# Mutational analysis of a nanobody designed against a Bacillota toxin

The target was the toxin component of a toxin-antitoxin system from Bacillota, possibly a single domain of it.

Target sequence: MLTDLFLAQLKQWAAEDPEITALLVVGSYARGTNKADSDLDLVILTSRKADMVKGPSFVARFGDVERQQTEEYGACTSVRAWYRDGREIEFGLVEPSWASVPLDSGTHRVLSDGYLVLADKEGLFTDLKL

Starting nanobody: QVQLQESGGGLVQPGGSLRLSCAASGSTFSSYFMGWYRQDPGKGRELVALISRSGTTEYAGSVKGRFTISRDNAKNTVYLEMSSLKPEDTAVYYCNAERYKFGAPIGNFWGQGTQVTVSS

In silico complex, binder last:
């Protein structure tokens, strides 16, 4: 569930953390095709990807975590969190170079499928051509 | 799992039109990227057209302006409208379904193919 309050929490997290370069919503929530039981998919561009994967305490920032799991998807490492309130969120961690032009095919697929920019400190997505 | 069945191929004269259909059976059709590929004898399959889950399309340069891919998620079907056909469009056309997560492929399925022959 992507409420106005939760969007504000995400934007505040990105603003407060100097190592977060950009934060995106992707997947069904970005397309507006989400169902009540849809997972929320996020992409976090960060210079501290390895540290965030190794110590993924940041997920507790958004609620009481019931379970979490780390999965690899090419250049993206997903920290998937199930919260006690029933939310399921995938925090897709990537290096800032993930958005470097020319885009690799994986990045191109993610962005072409639909994305929303919650934070973009370096303007990586302002004039991006797909 | 998804199973794909193409139809609509055949013999057509240069300048003619055909509509290919690909019917999908199985669950979650709307979660797949759908595509059409074609193959000449002795060569690899090449992308003709791709349609994302959101409807964003991509075409090979050789078919832009002549071919249109579309999808109907209610009917679990993807289409390729082919117009201004040329002899070089002659090939076996394959329907493809692929799932991605964070840009990485996590499932890939192919149909059996349908022959398109453009000849006078």
């Amino acid at each position: 569930m992507l409420t106005d309050l939760f969007l504000a929490q995400l934007k505040q997290w990105a603003a407060e953390d100097p190592e977060i370069t950009a934060l995106l919503v992707v997947g069904s929530y970005a397309r507006g095709t989400n169902k009540a039981d849809s997972d929320l998919d996020l992409v976090i561009l960060t210079s501290r990807k390895a540290d965030m994967v190794k110590g993924p305490s940041f997920v507790a920032r958004f609620g009481d975590v019931e379970r979490q799991q780390t999965e690899e998807y090419g250049a993206c490492t997903s920290v998937r969190a199930w919260y006690r309130d029933g939310r399921e969120i995938e925090f897709g961690l990537v290096e800032p170079s993930w958005a470097s032009v020319p885009l690799d095919s994986g990045t191109h697929r993610v962005l072409s499928d639909g994305y929303l920019v919650l934070a973009d400190k370096e303007g990586l997505f302002t004039d991006l051509k797909l | 799992q998804v199973q794909l069945q193409e139809s609509g191929g055949g013999l057509v004269q240069p300048g003619g039109s055909l509509r290919l259909s690909c019917a999908a059976s199985g669950s979650t059709f709307s979660s797949y990227f759908m595509g059409w590929y074609r193959q000449d004898p002795g060569k690899g399959r090449e992308l003709v057209a791709l349609i994302s889950r959101s409807g964003t399309t991509e075409y090979a340069g050789s078919v832009k302006g002549r071919f249109t891919i579309s999808r109907d998620n209610a009917k679990n079907t993807v289409y390729l409208e082919m117009s201004s056909l040329k002899p070089e469009d002659t090939a076996v056309y394959y329907c493809n379904a692929e799932r991605y997560k964070f840009g990485a492929p996590i499932g890939n399925f192919w149909g059996q193919g349908t022959q398109v022959t453009v000849s006078s």

The site comprised strand residues, including V43, Y73, C76 and E90, and helical residues, including R31, W98, R109, S112 and D113. Each chain is numbered sequentially, without an antibody numbering scheme. All structures and outcomes came from a predictive model, not from binding experiments. Each variant carried nanobody mutations and was compared with the reference, the best design up to that point.

## F102T + G103L

In CDR3, F102 lay against target D41, V43, Y73, C76, S78, E90 and G92, while the G103 backbone hydrogen-bonded to target R109. Predicted affinity fell sharply. No reliable pose emerged, so the loss of the ring could not be separated from the added bulk beside it.

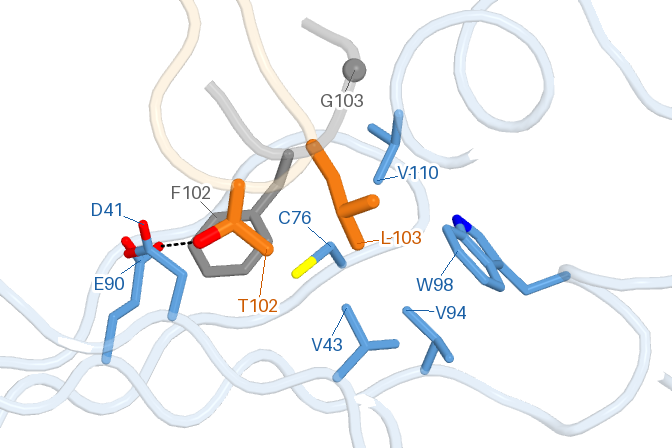
F102T + G103L near V43, C76 and W98, with old side chains gray, new ones orange and target residues blue. Only one of the repeated predictions is pictured each time, with dashes for its possible hydrogen bonds; the text follows the consensus of the predictions, so the two can differ.

## K101R + F102Y

K101 touched target Y73 and formed a salt bridge with E90, next to the strand-facing F102. Predicted binding was essentially unchanged. Arginine reproduced the lysine's contacts, and tyrosine kept most of the packing while hydrogen-bonding to the backbone of target L42 and E90. Preserving charge and ring apparently sufficed, but the reference stayed.

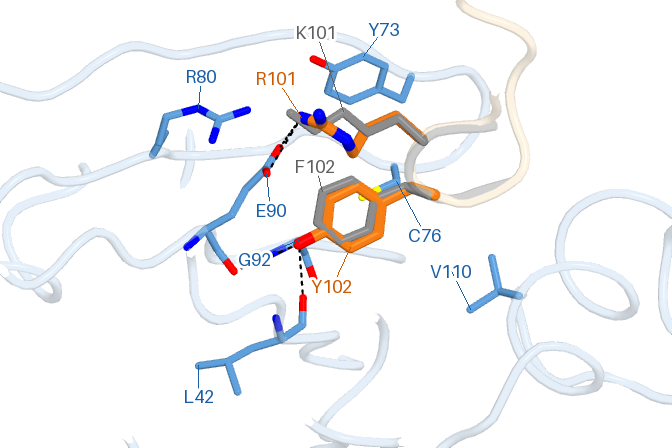
K101R + F102Y near target L42, Y73 and E90.

## S52V + R53E + N108S

In CDR2, S52 grazed target S112 and D113, and R53 paired with D113 but lay close to the positive R31. N108, in CDR3, had no stable contact. The variant ranked better and became the reference. V52 packed against D113, E53 formed a salt bridge with R31 despite the nearby D113, and binder S54 gained hydrogen bonds to D113. Tighter packing and relief of arginine repulsion may both have contributed.

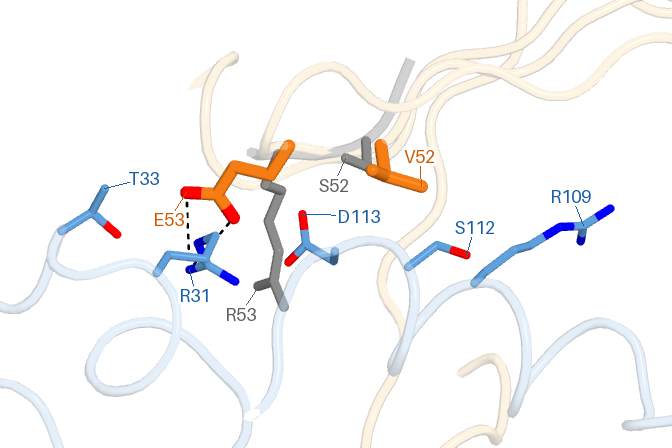
S52V + R53E near target R31, S112 and D113.

## G103T + I106V

Binder G103 only brushed the helix around target T107, and binder I106 rested on Y73. The variant ranked about level with the reference and was not kept. T103 reached target W98 and T107, and V106 still touched Y73, but F102 lost its backbone hydrogen bond to W98. Gains and losses may have cancelled.

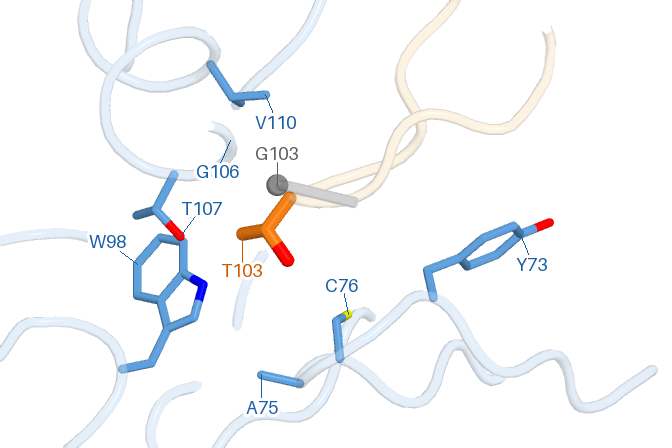
G103T near target W98 and T107.

## F102H

Besides covering the strands, F102 hydrogen-bonded through its backbone to target W98. With histidine, the design was far less likely to bind, by the model, and had no dependable pose. This isolated mutation suggested that a smaller, more polar ring poorly suits the surface around target V43 and C76.

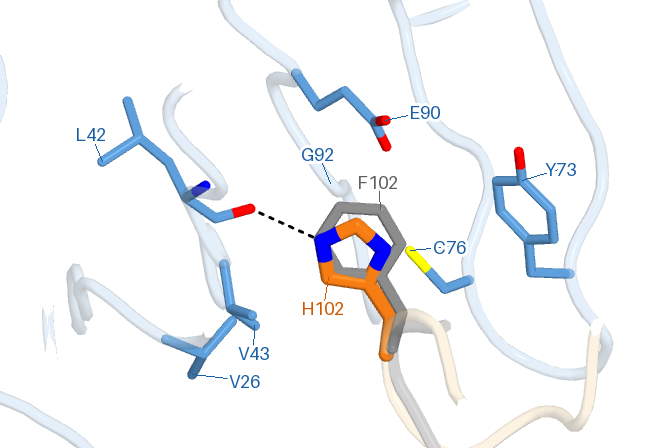
F102H near target V43, Y73 and C76.

## T56G + F102Y + A104D

T56 packed against target S112 and hydrogen-bonded to its backbone, F102 covered the strands, and A104 touched Y73. Predicted binding was reduced. G56 made no lasting contact, Y102 no longer packed against D41, S78 or E90, and D104 bonded to the backbone of target G74. Since tyrosine had been tolerated earlier, the lost S112 bond or the new charge seemed likelier causes.

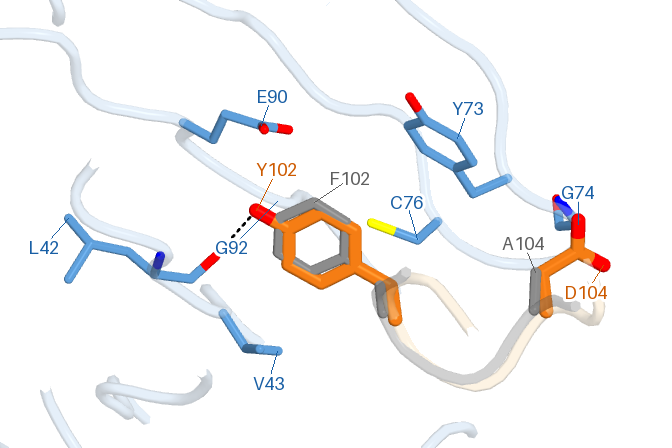
F102Y + A104D near target L42, Y73 and G74.

## L50W + T56N

L50 lay against target R109, and T56 contacted S112. The pair was predicted to stabilize the complex and was carried forward. W50 packed on R109, N56 preserved the backbone bond to S112, and R109 gained a hydrogen bond from binder Y37 and a salt bridge with binder E98. Tryptophan's broad face suits arginine and may have helped position it.

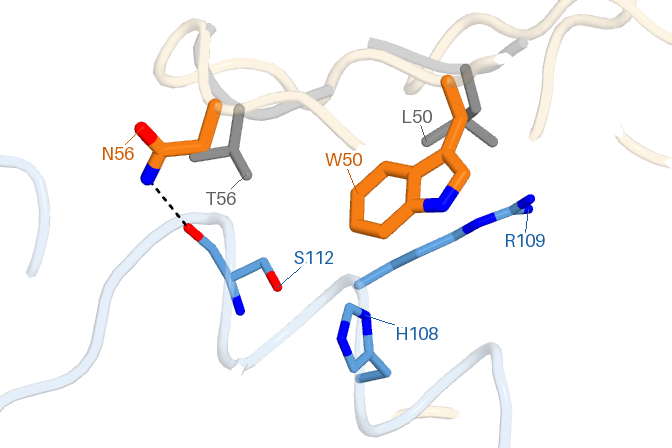
L50W + T56N near target H108, R109 and S112.

## W50L + E53T

W50 packed on target R109, while E53 paired with R31. The variant ranked worse. L50 still touched R109, but binder Y37 and V52 no longer did; T53 gave up R31 and hydrogen-bonded to D113. Looser enclosure of R109 was one plausible cause, although neither mutation was isolated here.

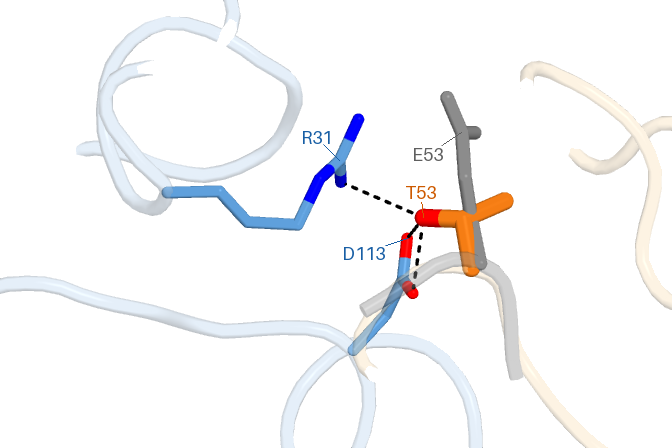
E53T near target R31 and D113.

## P105V

P105, in CDR3, had no persistent contact with the target. Predicted affinity rose, and the variant became the reference. Valine made no steady contact either, and binder Y37 lost its bond to R109. The contacts did not explain the gain; removing proline may have eased the loop's conformation.

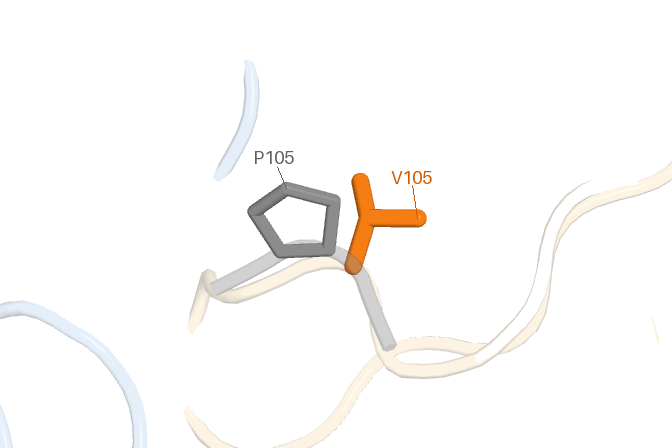
P105V, with no target residue close enough to draw.

## E98Y + G103S

Binder E98 formed a salt bridge with target R109, and G103 lightly touched target G106, T107 and V110. The mutations were predicted to destabilize the complex severely, leaving no credible pose. Removing the arginine's charge partner was a likely cause, though the serine could have contributed.

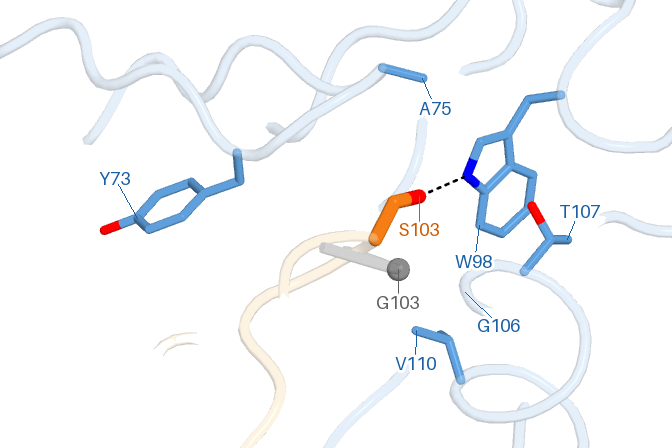
G103S near target W98, T107 and V110.

## F33I + N56M + G103A

F33, in CDR1, packed on target R109 and D113; N56 bonded to the S112 backbone; G103 skimmed the helix. The variant ranked much worse. I33 lost D113, M56 touched S112 without hydrogen-bonding, and binder E58 lost a salt bridge with R109. A103 added packing on target W98, G106 and T107, which apparently could not offset the weaker hold on the helix.

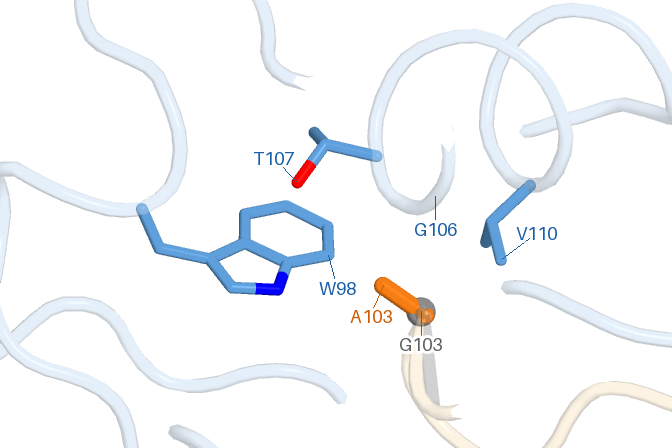
G103A near target W98, G106 and T107.

## E58D + Y100I

E58 paired with target R109, while Y100 packed on target G106 and R109 and hydrogen-bonded to the latter. Predicted binding improved, and both mutations were retained. I100 kept the packing, D58 merely grazed target H108, and W50 extended onto H108 and S112. Shorter side chains around R109 may have let the tryptophan settle closer, outweighing the lost polar contacts.

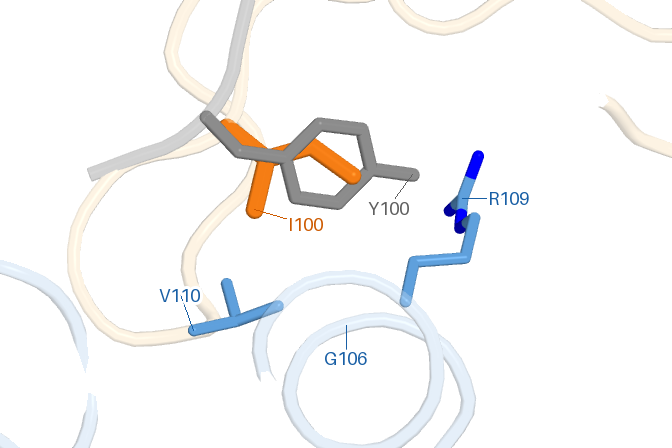
Y100I near target G106, R109 and V110.

## E53T

E53 formed a salt bridge with target R31 but sat near the like-charged D113. Predicted affinity hardly moved, and glutamate was kept. Threonine exchanged the salt bridge for a side-chain hydrogen bond to D113 and kept the backbone bond. The R31 pairing thus seemed dispensable, pointing to W50L as the costlier mutation in W50L + E53T.

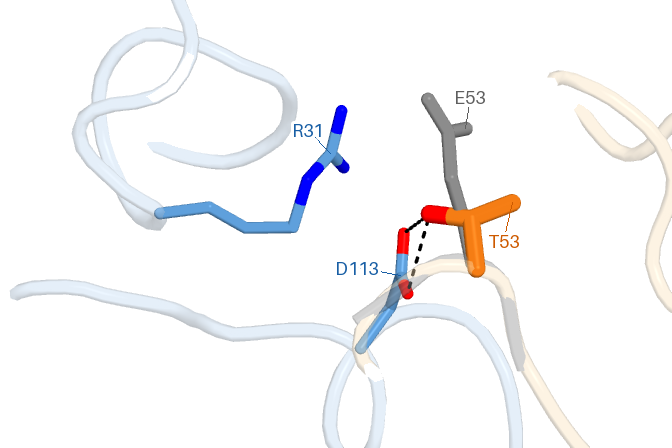
E53T beside target R31 and D113.

## E53T + E98Y + I100V

Binder E53 and E98 paired with target R31 and R109, respectively, and I100 packed on target G106 and R109. Predicted binding was greatly reduced. Y98 still contacted R109, but without a charge, and V100 only brushed V110. Because E53T alone had been neutral, the CDR3 mutations were probably responsible.

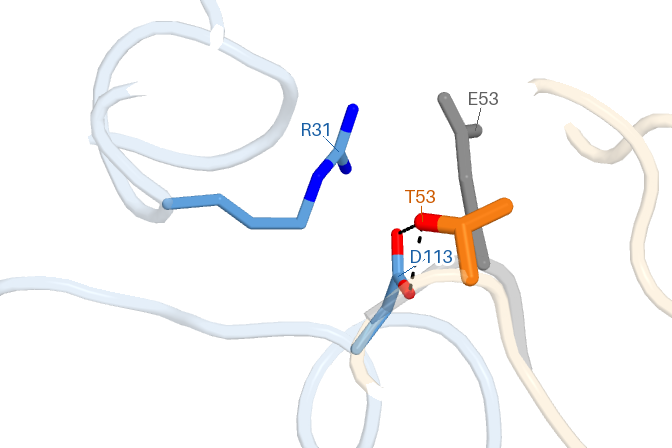
E53T with target R31 and D113.

## V52E

V52 packed against target R109 and D113. Predicted affinity dropped steeply. Glutamate hydrogen-bonded to S112 but placed a negative charge beside D113, and W50 lost its contacts with target H108 and S112. Repulsion at a closely packed position probably displaced CDR2.

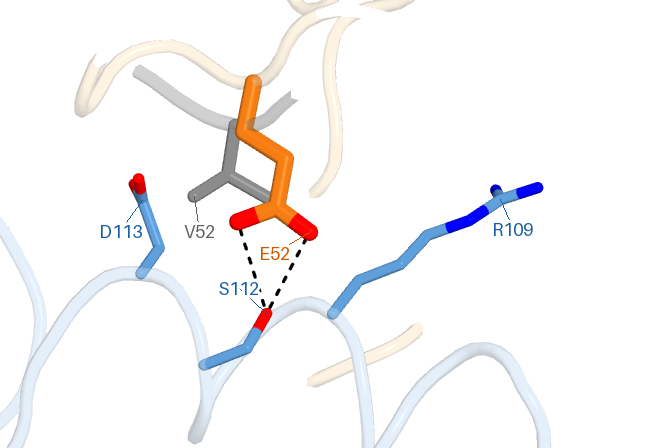
V52E near target R109, S112 and D113.

## F33L + S54T + G103L

F33 packed on target R109 and D113, S54 hydrogen-bonded to the backbone and side chain of D113, and G103 grazed the helix. The variant ranked far below the reference. L33 and T54 both lost D113, as did the E53 backbone. L103 reached target A75, C76 and W98, while F102 lost its bond to W98. Release of D113 and crowding in CDR3 were both plausible causes.

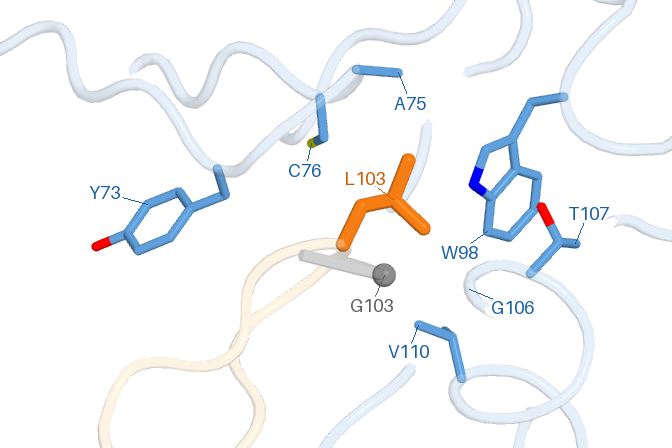
G103L near target A75, C76 and W98.

## The final design and the preferences of the site

The best design was the reference established by E58D + Y100I. It carried L50W + S52V + R53E + T56N + E58D + Y100I + P105V + N108S, ranked far better than the start, and had a confidently predicted interface.

Final sequence: QVQLQESGGGLVQPGGSLRLSCAASGSTFSSYFMGWYRQDPGKGRELVAWIVESGNTDYAGSVKGRFTISRDNAKNTVYLEMSSLKPEDTAVYYCNAERIKFGAVIGSFWGQGTQVTVSS

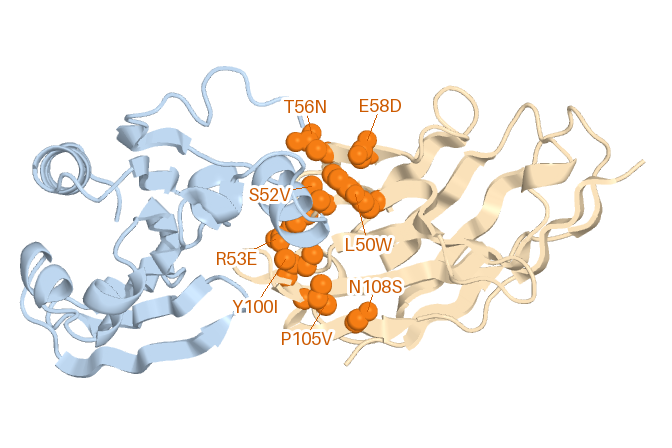
The final complex, with the target pale blue, the binder pale orange and side chains that differ from the start as orange spheres.

On the target's strands, the predictions favored a large aromatic side chain at binder position 102, phenylalanine or tyrosine but not histidine, with a positive residue at 101 facing E90. On the helix, they favored surrounding target R109 with binder F33, W50 and I100 and pairing it with binder E98. Near target S112 and D113, they favored a small nonpolar residue at binder position 52, serine at 54 and a hydrogen-bonding side chain at 56. Position 53 accepted glutamate or threonine, and valine was preferred to proline at 105.

The clearest things to avoid were a polar replacement for the ring at 102 and an acid at 52. Variants that replaced binder F33 or E98 also ranked far worse, though always with other mutations present. Enlarging G103 never accompanied a predicted gain, even when it added contacts.